Interviewer: The target is the dinitrogenase iron-molybdenum cofactor biosynthesis protein from Methanohalophilus, possibly just one domain of it: MKICITSKNNTSDSEIETRFGRTPYFIIADTENGEFEAVGNPAAGATGGAGIQAAQEVAKMKADVLITGNVGPNAYEVLSTAGIEVVTTSGVSVKEAIEQYNNGTLGKVSGPTAKAHAGMGRGQGRGGKK

The starting nanobody, numbered sequentially along its chain, is: QVQLQESGGGLEQPGGSLRLSCATSGVDFDDYSVGWYRQAPGKQRELVATFLLVVLIGYADFVEGRFTISRDNAKNTVYLQMNGLRPEDTAVYYCHAKDALRTEEPREDYWGQGTQVTVSS

Predicted structure:
């Protein structure tokens, strides 16, 4: 299984980046061969279409699971077409997000998260299940 | 500076159990992925089980739930509990450590000297 995580920096102590398309880094781990790495997101500097571009990068890496915060509708379509499971969290480190994923406490999403209505102090509403 | 010392190998019968230990020094489990690889005669070294990204656990498909990796942070030791041993598990088992995402540079691999596991047929 290959897991991709959006991260503000290039270490496992880095905070999850909740803005999927503009994430500075992807942290990638393969549980079948023991490999892992951090890679820069080429879409981070895009003038437009960063979400679609980032989703294409994640699909190119053949990730099975994406752990992130918010995913727009166009990016979600790319991820869903590629068969990538999207789970969400916020306010935690990459290490903590992996712990939450292992424990089954991350919210699964079956559609895009509402970026325009994800105001300060609101939960995603869709990501509250075990 | 990183040092890895394996112990606990030996001769066992099919269906038997062994517990391997890897004593570590110079390794912070928050900064290193530590695990187990094996090499049978005439084969390439292959993953058995490892911690990734500090807390994520990976197992090779051939493990089939027979082996469990664990660690004791207070003792700086990583374990491999091996149950249901088979003759094909005969190999030298190596403790392995790799710096977990401290830099963008290629990460260095560290290996112990290995401990022999032999499962009679």
């Amino acid at each position: 299984m290959k897991i991709c995580i959006t991260s503000k920096n290039n270490t496992s102590d880095s905070e999850i980046e909740t803005r999927f398309g503009r994430t500075p880094y992807f942290i990638i781990a393969d549980t079948e061969n023991g490999e892992f790495e951090a890679v820069g997101n080429p879409a981070a500097g895009a003038t437009g279409g960063a979400g679609i571009q980032a989703a294409q990068e994640v699909a190119k890496m053949k990730a099975d699971v994406l752990i992130t915060g918010n995913v727009g509708p166009n990016a979600y379509e790319v991820l869903s077409t590629a068969g990538i499971e999207v789970v969400t969290t916020s306010g935690v480190s990459v290490k903590e997000a992996i712990e939450q994923y292992n424990n089954g406490t991350l919210g699964k999403v079956s559609g895009p998260t509402a970026k325009a209505h994800a105001g300060m102090g609101r939960g995603q509403g869709r990501g509250g299940k075990k | 500076q990183v040092q890895l010392q394996e112990s606990g190998g030996g001769l066992e019968q099919p269906g038997g159990s062994l517990r391997l230990s890897c004593a570590t020094s110079g390794v912070d489990f928050d900064d290193y992925s530590v695990g187990w690889y094996r090499q049978a005669p005439g084969k390439q070294r292959e993953l058995v089980a490892t911690f990734l990204l500090v807390v994520l656990i990976g197992y090779a498909d051939f493990v089939e739930g027979r082996f469990t990796i664990s660690r004791d942070n207070a003792k700086n030791t990583v374990y491999l509990q091996m149950n249901g041993l088979r003759p094909e598990d005969t190999a030298v088992y190596y403790c392995h450590a790799k710096d977990a995402l401290r830099t963008e540079e290629p990460r260095e691999d560290y290996w112990g000297q290995g401990t022999q596991v032999t499962v009679s047929s």

Designer: All the structures and effects on binding discussed here are computed by a prediction model, not measured in a laboratory.

Interviewer: What does L52M, in the binder's CDR2, do?

Designer: The mutant is more likely to bind, by the model, and becomes the incumbent, the design to beat. Leucine rests against the target's T31 and G34. Methionine keeps both and also reaches the target's A29, D30, E35 and F36. Its longer, unbranched side chain probably adapts better to this stretch of strand and loop.

There are shifts elsewhere too. The binder's D30 settles against target K95, and the binder's D31 hydrogen-bonds to the side chain and backbone of target S12. Binder D31 and D61 no longer sit close to the like charges of target D13 and E32, respectively, though binder R107 gives up a hydrogen bond to the backbone of target F36.

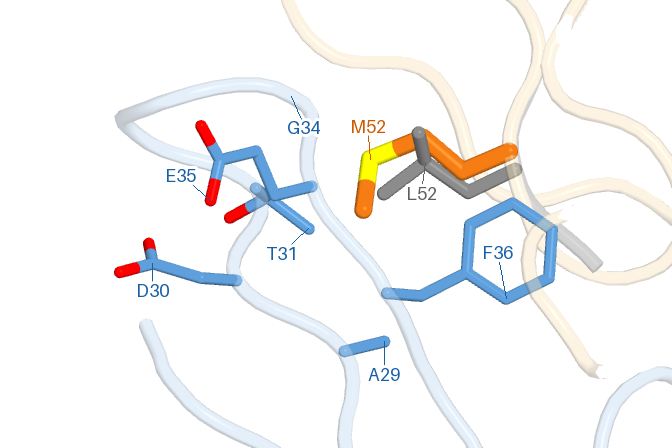
L52M beside target A29, D30, T31, G34, E35 and F36, with the old side chain gray, the new one orange and target residues blue, as in all the close-ups. These views use one predicted model apiece and draw its polar contacts as dashes; the discussion ignores those that don't recur across predictions.

Interviewer: With M52 in place, what about Y32I in CDR1?

Designer: It is expected to reduce affinity sharply, so tyrosine stays. Y32 only grazes the target's F36, yet with isoleucine the model cannot place the binder with confidence. So light a contact does not explain the drop. The aromatic ring may help shape the binder's own loops, but that is an inference.

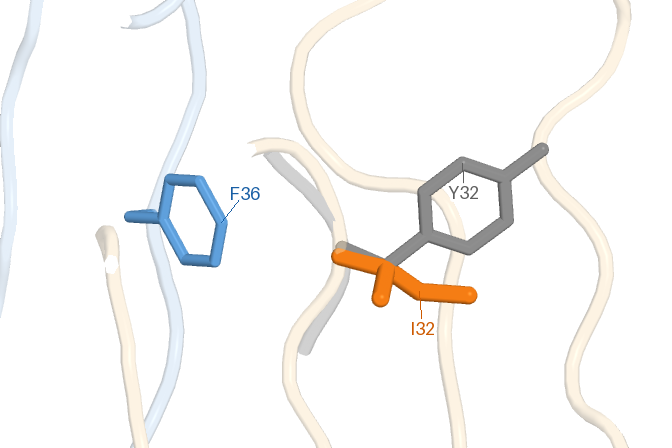
Y32I shown with target F36.

Interviewer: How does M52P compare with the incumbent?

Designer: By the model, it is far less likely to bind. Methionine lies along the target from A29 to T31 and from G34 to F36, whereas the proline mutant has no dependable bound arrangement. Proline has little reach, lacks a backbone NH and restricts the chain's geometry, any of which could upset CDR2.

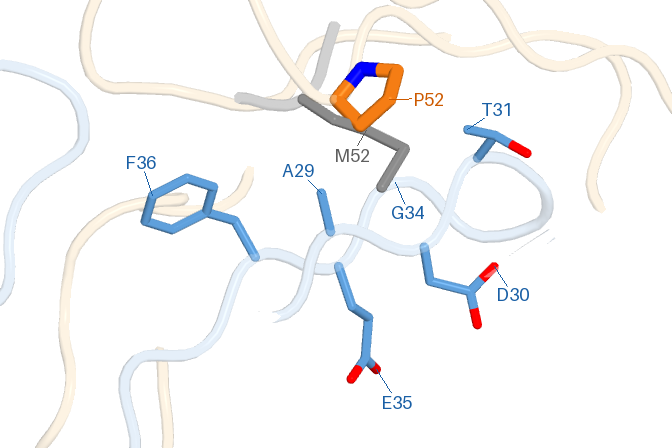
M52P with target A29, D30, T31, G34, E35 and F36.

Interviewer: And M52Q at the same position?

Designer: A large reduction in affinity is expected, and the model is again unsure where the binder sits. Glutamine is about as long and flexible as methionine, so reach alone seems insufficient. Its polar amide would need hydrogen-bond partners to make up for leaving water, and the patch around the target's A29 and F36 may not supply them.

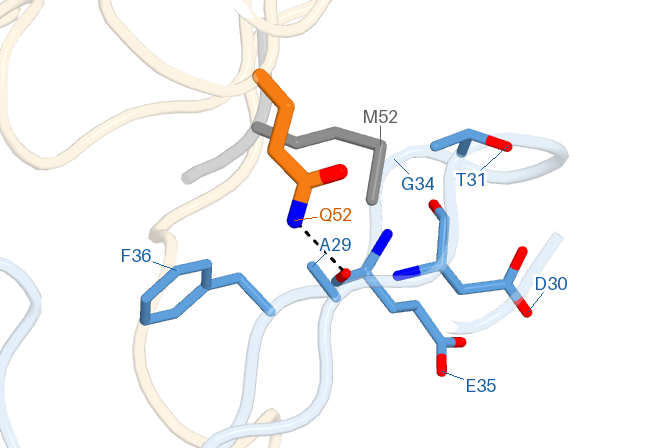
M52Q next to target A29, D30, T31, G34, E35 and F36.

Interviewer: What happens with M52Y?

Designer: That mutant is much less likely to bind, according to the model, and the incumbent keeps M52. No reliable complex emerges to replace methionine's packing. Tyrosine offers plenty of nonpolar surface, but as a broad, rigid ring, which may not fit where a slim chain lies between the target's T31 and F36.

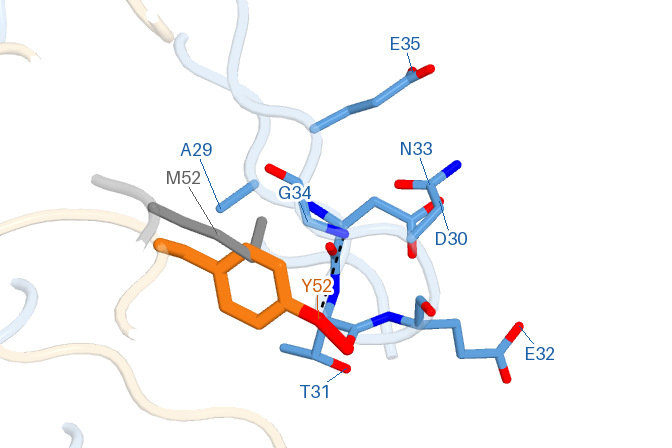
M52Y alongside target A29, D30, T31, E32, N33, G34 and E35.

Interviewer: Farther along CDR2, what is the effect of Y59F?

Designer: Affinity is expected to fall steeply, and the substitution is dropped. In the incumbent, Y59 just brushes the target's T31 and E32. Phenylalanine removes only the hydroxyl group, yet the placement of the binder becomes uncertain. The contacts leave this unexplained, though the hydroxyl could have a role within the nanobody itself.

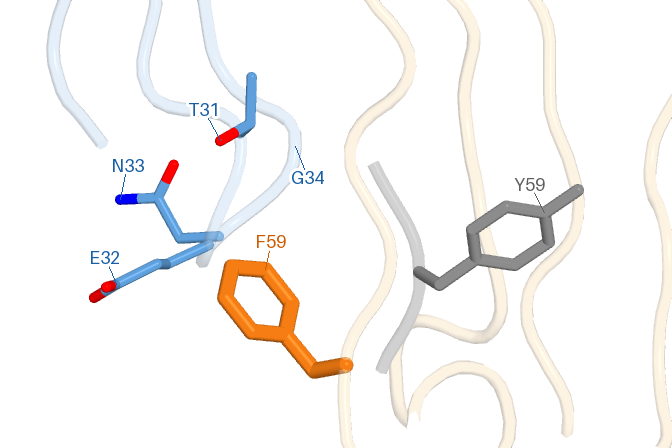
Y59F near target T31, E32, N33 and G34, with the mutant laid onto the earlier design's pose.

Interviewer: What about its neighbor, with G58A?

Designer: This substitution is expected to enhance affinity, and it joins M52 in the new incumbent. Glycine, having no side chain, hardly meets the target's T31, while alanine's methyl group packs against it. The likely benefit is that a small gap is filled with nonpolar surface. Alanine also limits backbone freedom, which could help steady CDR2.

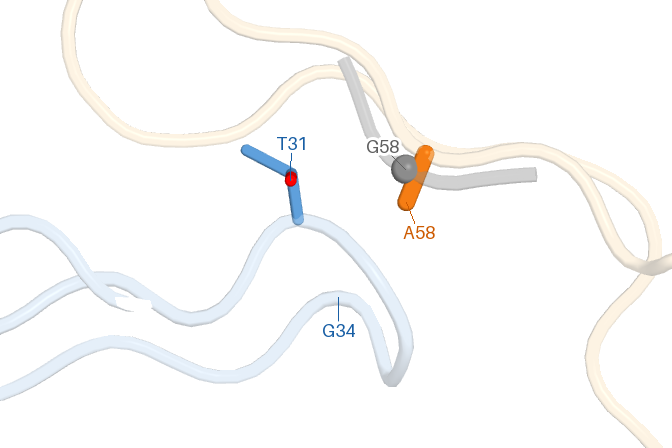
G58A with target T31 and G34.

Interviewer: Turning to CDR3, how does L101N fare?

Designer: The model rates it far less likely to bind than the incumbent. The binder's L101 packs against the target's N10, T11, I27, F36, E37 and A38, and its backbone hydrogen-bonds to N10. With asparagine, no trustworthy binding mode is found. Asparagine branches at the same point as leucine but is polar, so it probably makes a poor partner for the nonpolar I27, F36 and A38.

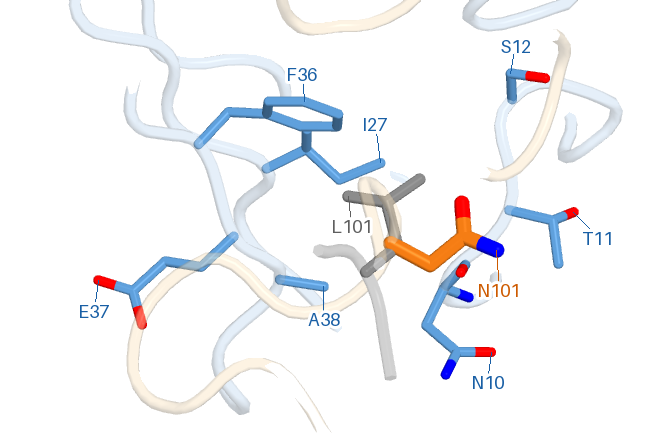
L101N among target N10, T11, S12, I27, F36, E37 and A38, with the mutant superposed on the earlier design's pose.

Interviewer: And the isomer, L101I?

Designer: It too is expected to reduce affinity greatly, and leucine remains. The contacts leucine makes around the target's I27 and F36 give way to an uncertain complex. Isoleucine has the same size and similar hydrophobicity, but it branches right beside the backbone. That suggests shape matters here as well as nonpolar character, either for fitting the target or for setting the loop's conformation.

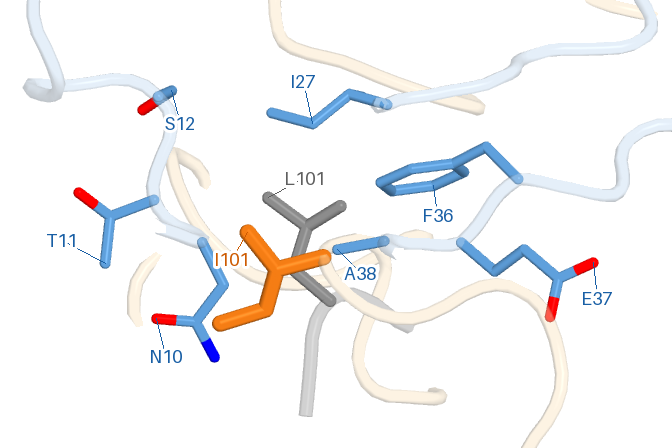
L101I among target N10, T11, S12, I27, F36, E37 and A38, with the mutant overlaid on the earlier design's pose.

Interviewer: With A58 now present, what does M52L do?

Designer: Restoring leucine makes the design much less likely to bind, by the model, so methionine is kept. In the current incumbent, M52 contacts the target's A29, D30, T31, G34 and F36. Leucine holds on to T31, G34 and F36 and touches E35, but misses A29 and D30.

Elsewhere, binder V54 loses its packing on target I98, and binder L101 loses both its hydrogen bond to target N10 and its contact with target E37. I infer that position 52 influences how the whole nanobody sits.

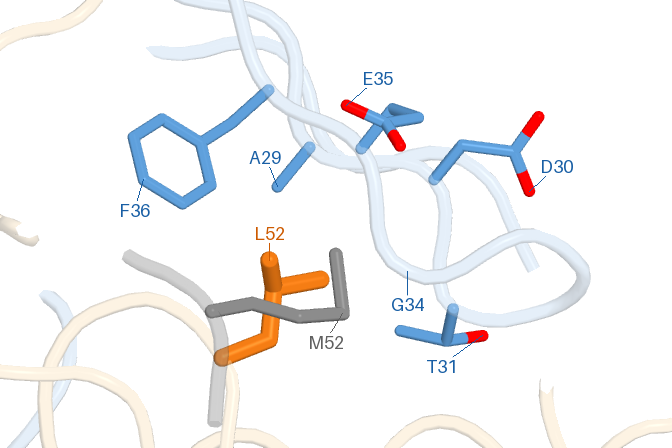
M52L with target A29, D30, T31, G34, E35 and F36.

Interviewer: How about M52S?

Designer: The expected result is a severe reduction in affinity, with no convincing placement of the binder. Serine is short and polar, so it probably cannot cover the surface that methionine spans from the target's A29 to F36. The incumbent is unchanged.

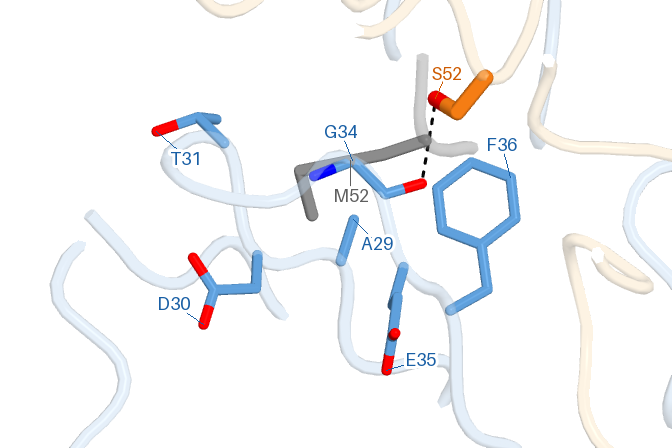
M52S beside target A29, D30, T31, G34, E35 and F36.

Interviewer: What does R102K in CDR3 change?

Designer: The mutant is about as likely to bind as the incumbent, by the model, and arginine is retained. Both side chains make only glancing contact with the target's N10. Both are also long and positively charged, so this conservative swap at the interface's edge appears to alter little.

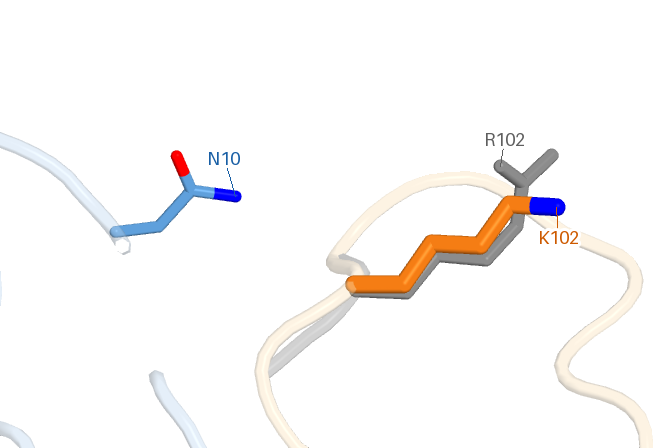
R102K shown with target N10.

Interviewer: Back in CDR2, what is the prediction for V54E?

Designer: It is expected to reduce affinity substantially and is not carried forward. Valine packs against K95, I98 and E99 on a target helix. Glutamate still touches K95 and forms a salt bridge with it, but no longer packs on I98 or E99. Meanwhile, the binder's D30 loses its own contact with target K95, and the binder's D31 loses its hydrogen bonds to target S12.

The new charge pair apparently does not repay those losses. Glutamate suits the nonpolar I98 poorly, may be repelled by E99, and may compete with binder D30 for the same lysine.

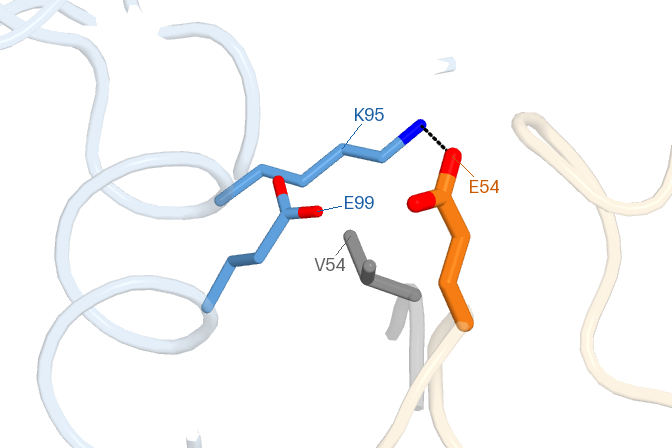
V54E with target K95 and E99, the old binder laid onto the new pose.

Interviewer: And L101V?

Designer: By the model, binding is far less likely, so L101 stays. Leucine's packing and its backbone hydrogen bond to the target's N10 have no counterpart I can describe, because the valine complex is too uncertain. Valine branches beside the backbone like isoleucine and is smaller still. Together with the asparagine result, this suggests the site needs both leucine's shape and its nonpolar surface.

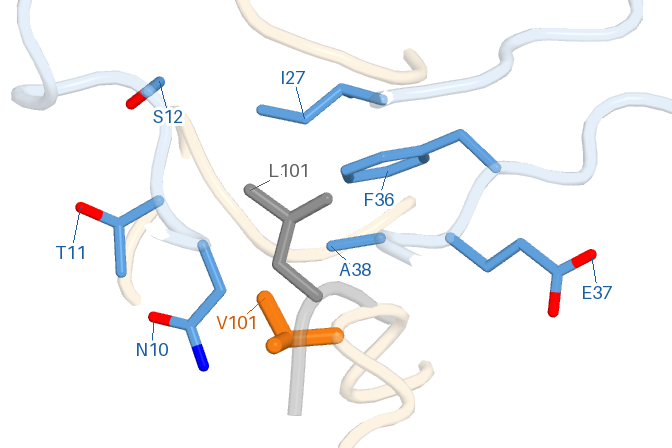
L101V among target N10, T11, S12, I27, F36, E37 and A38.

Interviewer: What happens with Y32W in CDR1?

Designer: Tryptophan is expected to enhance affinity, and this mutant takes over as the incumbent. Like tyrosine, it only skims the target's F36, so direct contact does not account for the gain. Since isoleucine fares so poorly here, a large aromatic ring may support the binding loops, although that remains a guess.

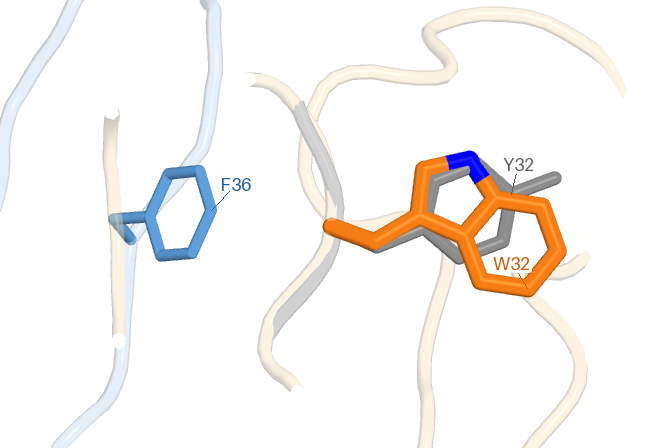
Y32W shown with target F36.

Interviewer: Which design comes out best overall?

Designer: The one combining L52M, G58A and Y32W. It is far more likely to bind than the starting nanobody, by the model, and its interface is predicted with confidence. Its sequence is: QVQLQESGGGLEQPGGSLRLSCATSGVDFDDWSVGWYRQAPGKQRELVATFMLVVLIAYADFVEGRFTISRDNAKNTVYLQMNGLRPEDTAVYYCHAKDALRTEEPREDYWGQGTQVTVSS

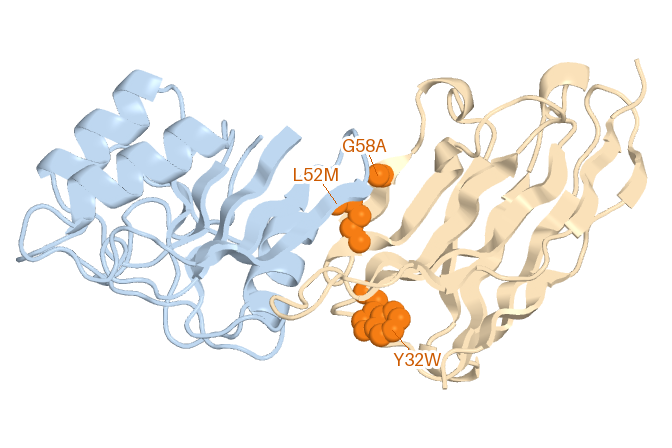
The whole final complex, with the target pale blue, the binder pale orange and the side chains that differ from the start as orange spheres.

Interviewer: So what does this target want from a binder?

Designer: The predictions favor closely fitted nonpolar side chains in CDR2 and CDR3. Position 52 does best with the long, flexible methionine, lying across the target's A29, D30, T31, G34 and F36. Position 101 favors leucine, packed against target N10, T11, F36, E37 and A38, with its backbone hydrogen-bonded to N10. The binder's L53, V54, V55 and L56 cover the target helix around I98 and E99, and alanine at 58 adds a small contact with target T31.

Polar contacts surround this packing in the final model. The binder's D30, K98 and R107 form salt bridges with the target's K95, E35 and E37, respectively, while binder D31 and T103 hydrogen-bond to target S12 and N10. Of these binder positions, none is probed by a substitution, so their individual worth is unknown.

The predictions also favor tryptophan at binder position 32 and tyrosine at 59, despite their faint contacts, and accept arginine or lysine at 102. They argue against isoleucine at 32, phenylalanine at 59, and polar, rigid or branched replacements for M52. They likewise disfavor asparagine, isoleucine or valine at 101, and trading V54's nonpolar packing for a glutamate salt bridge.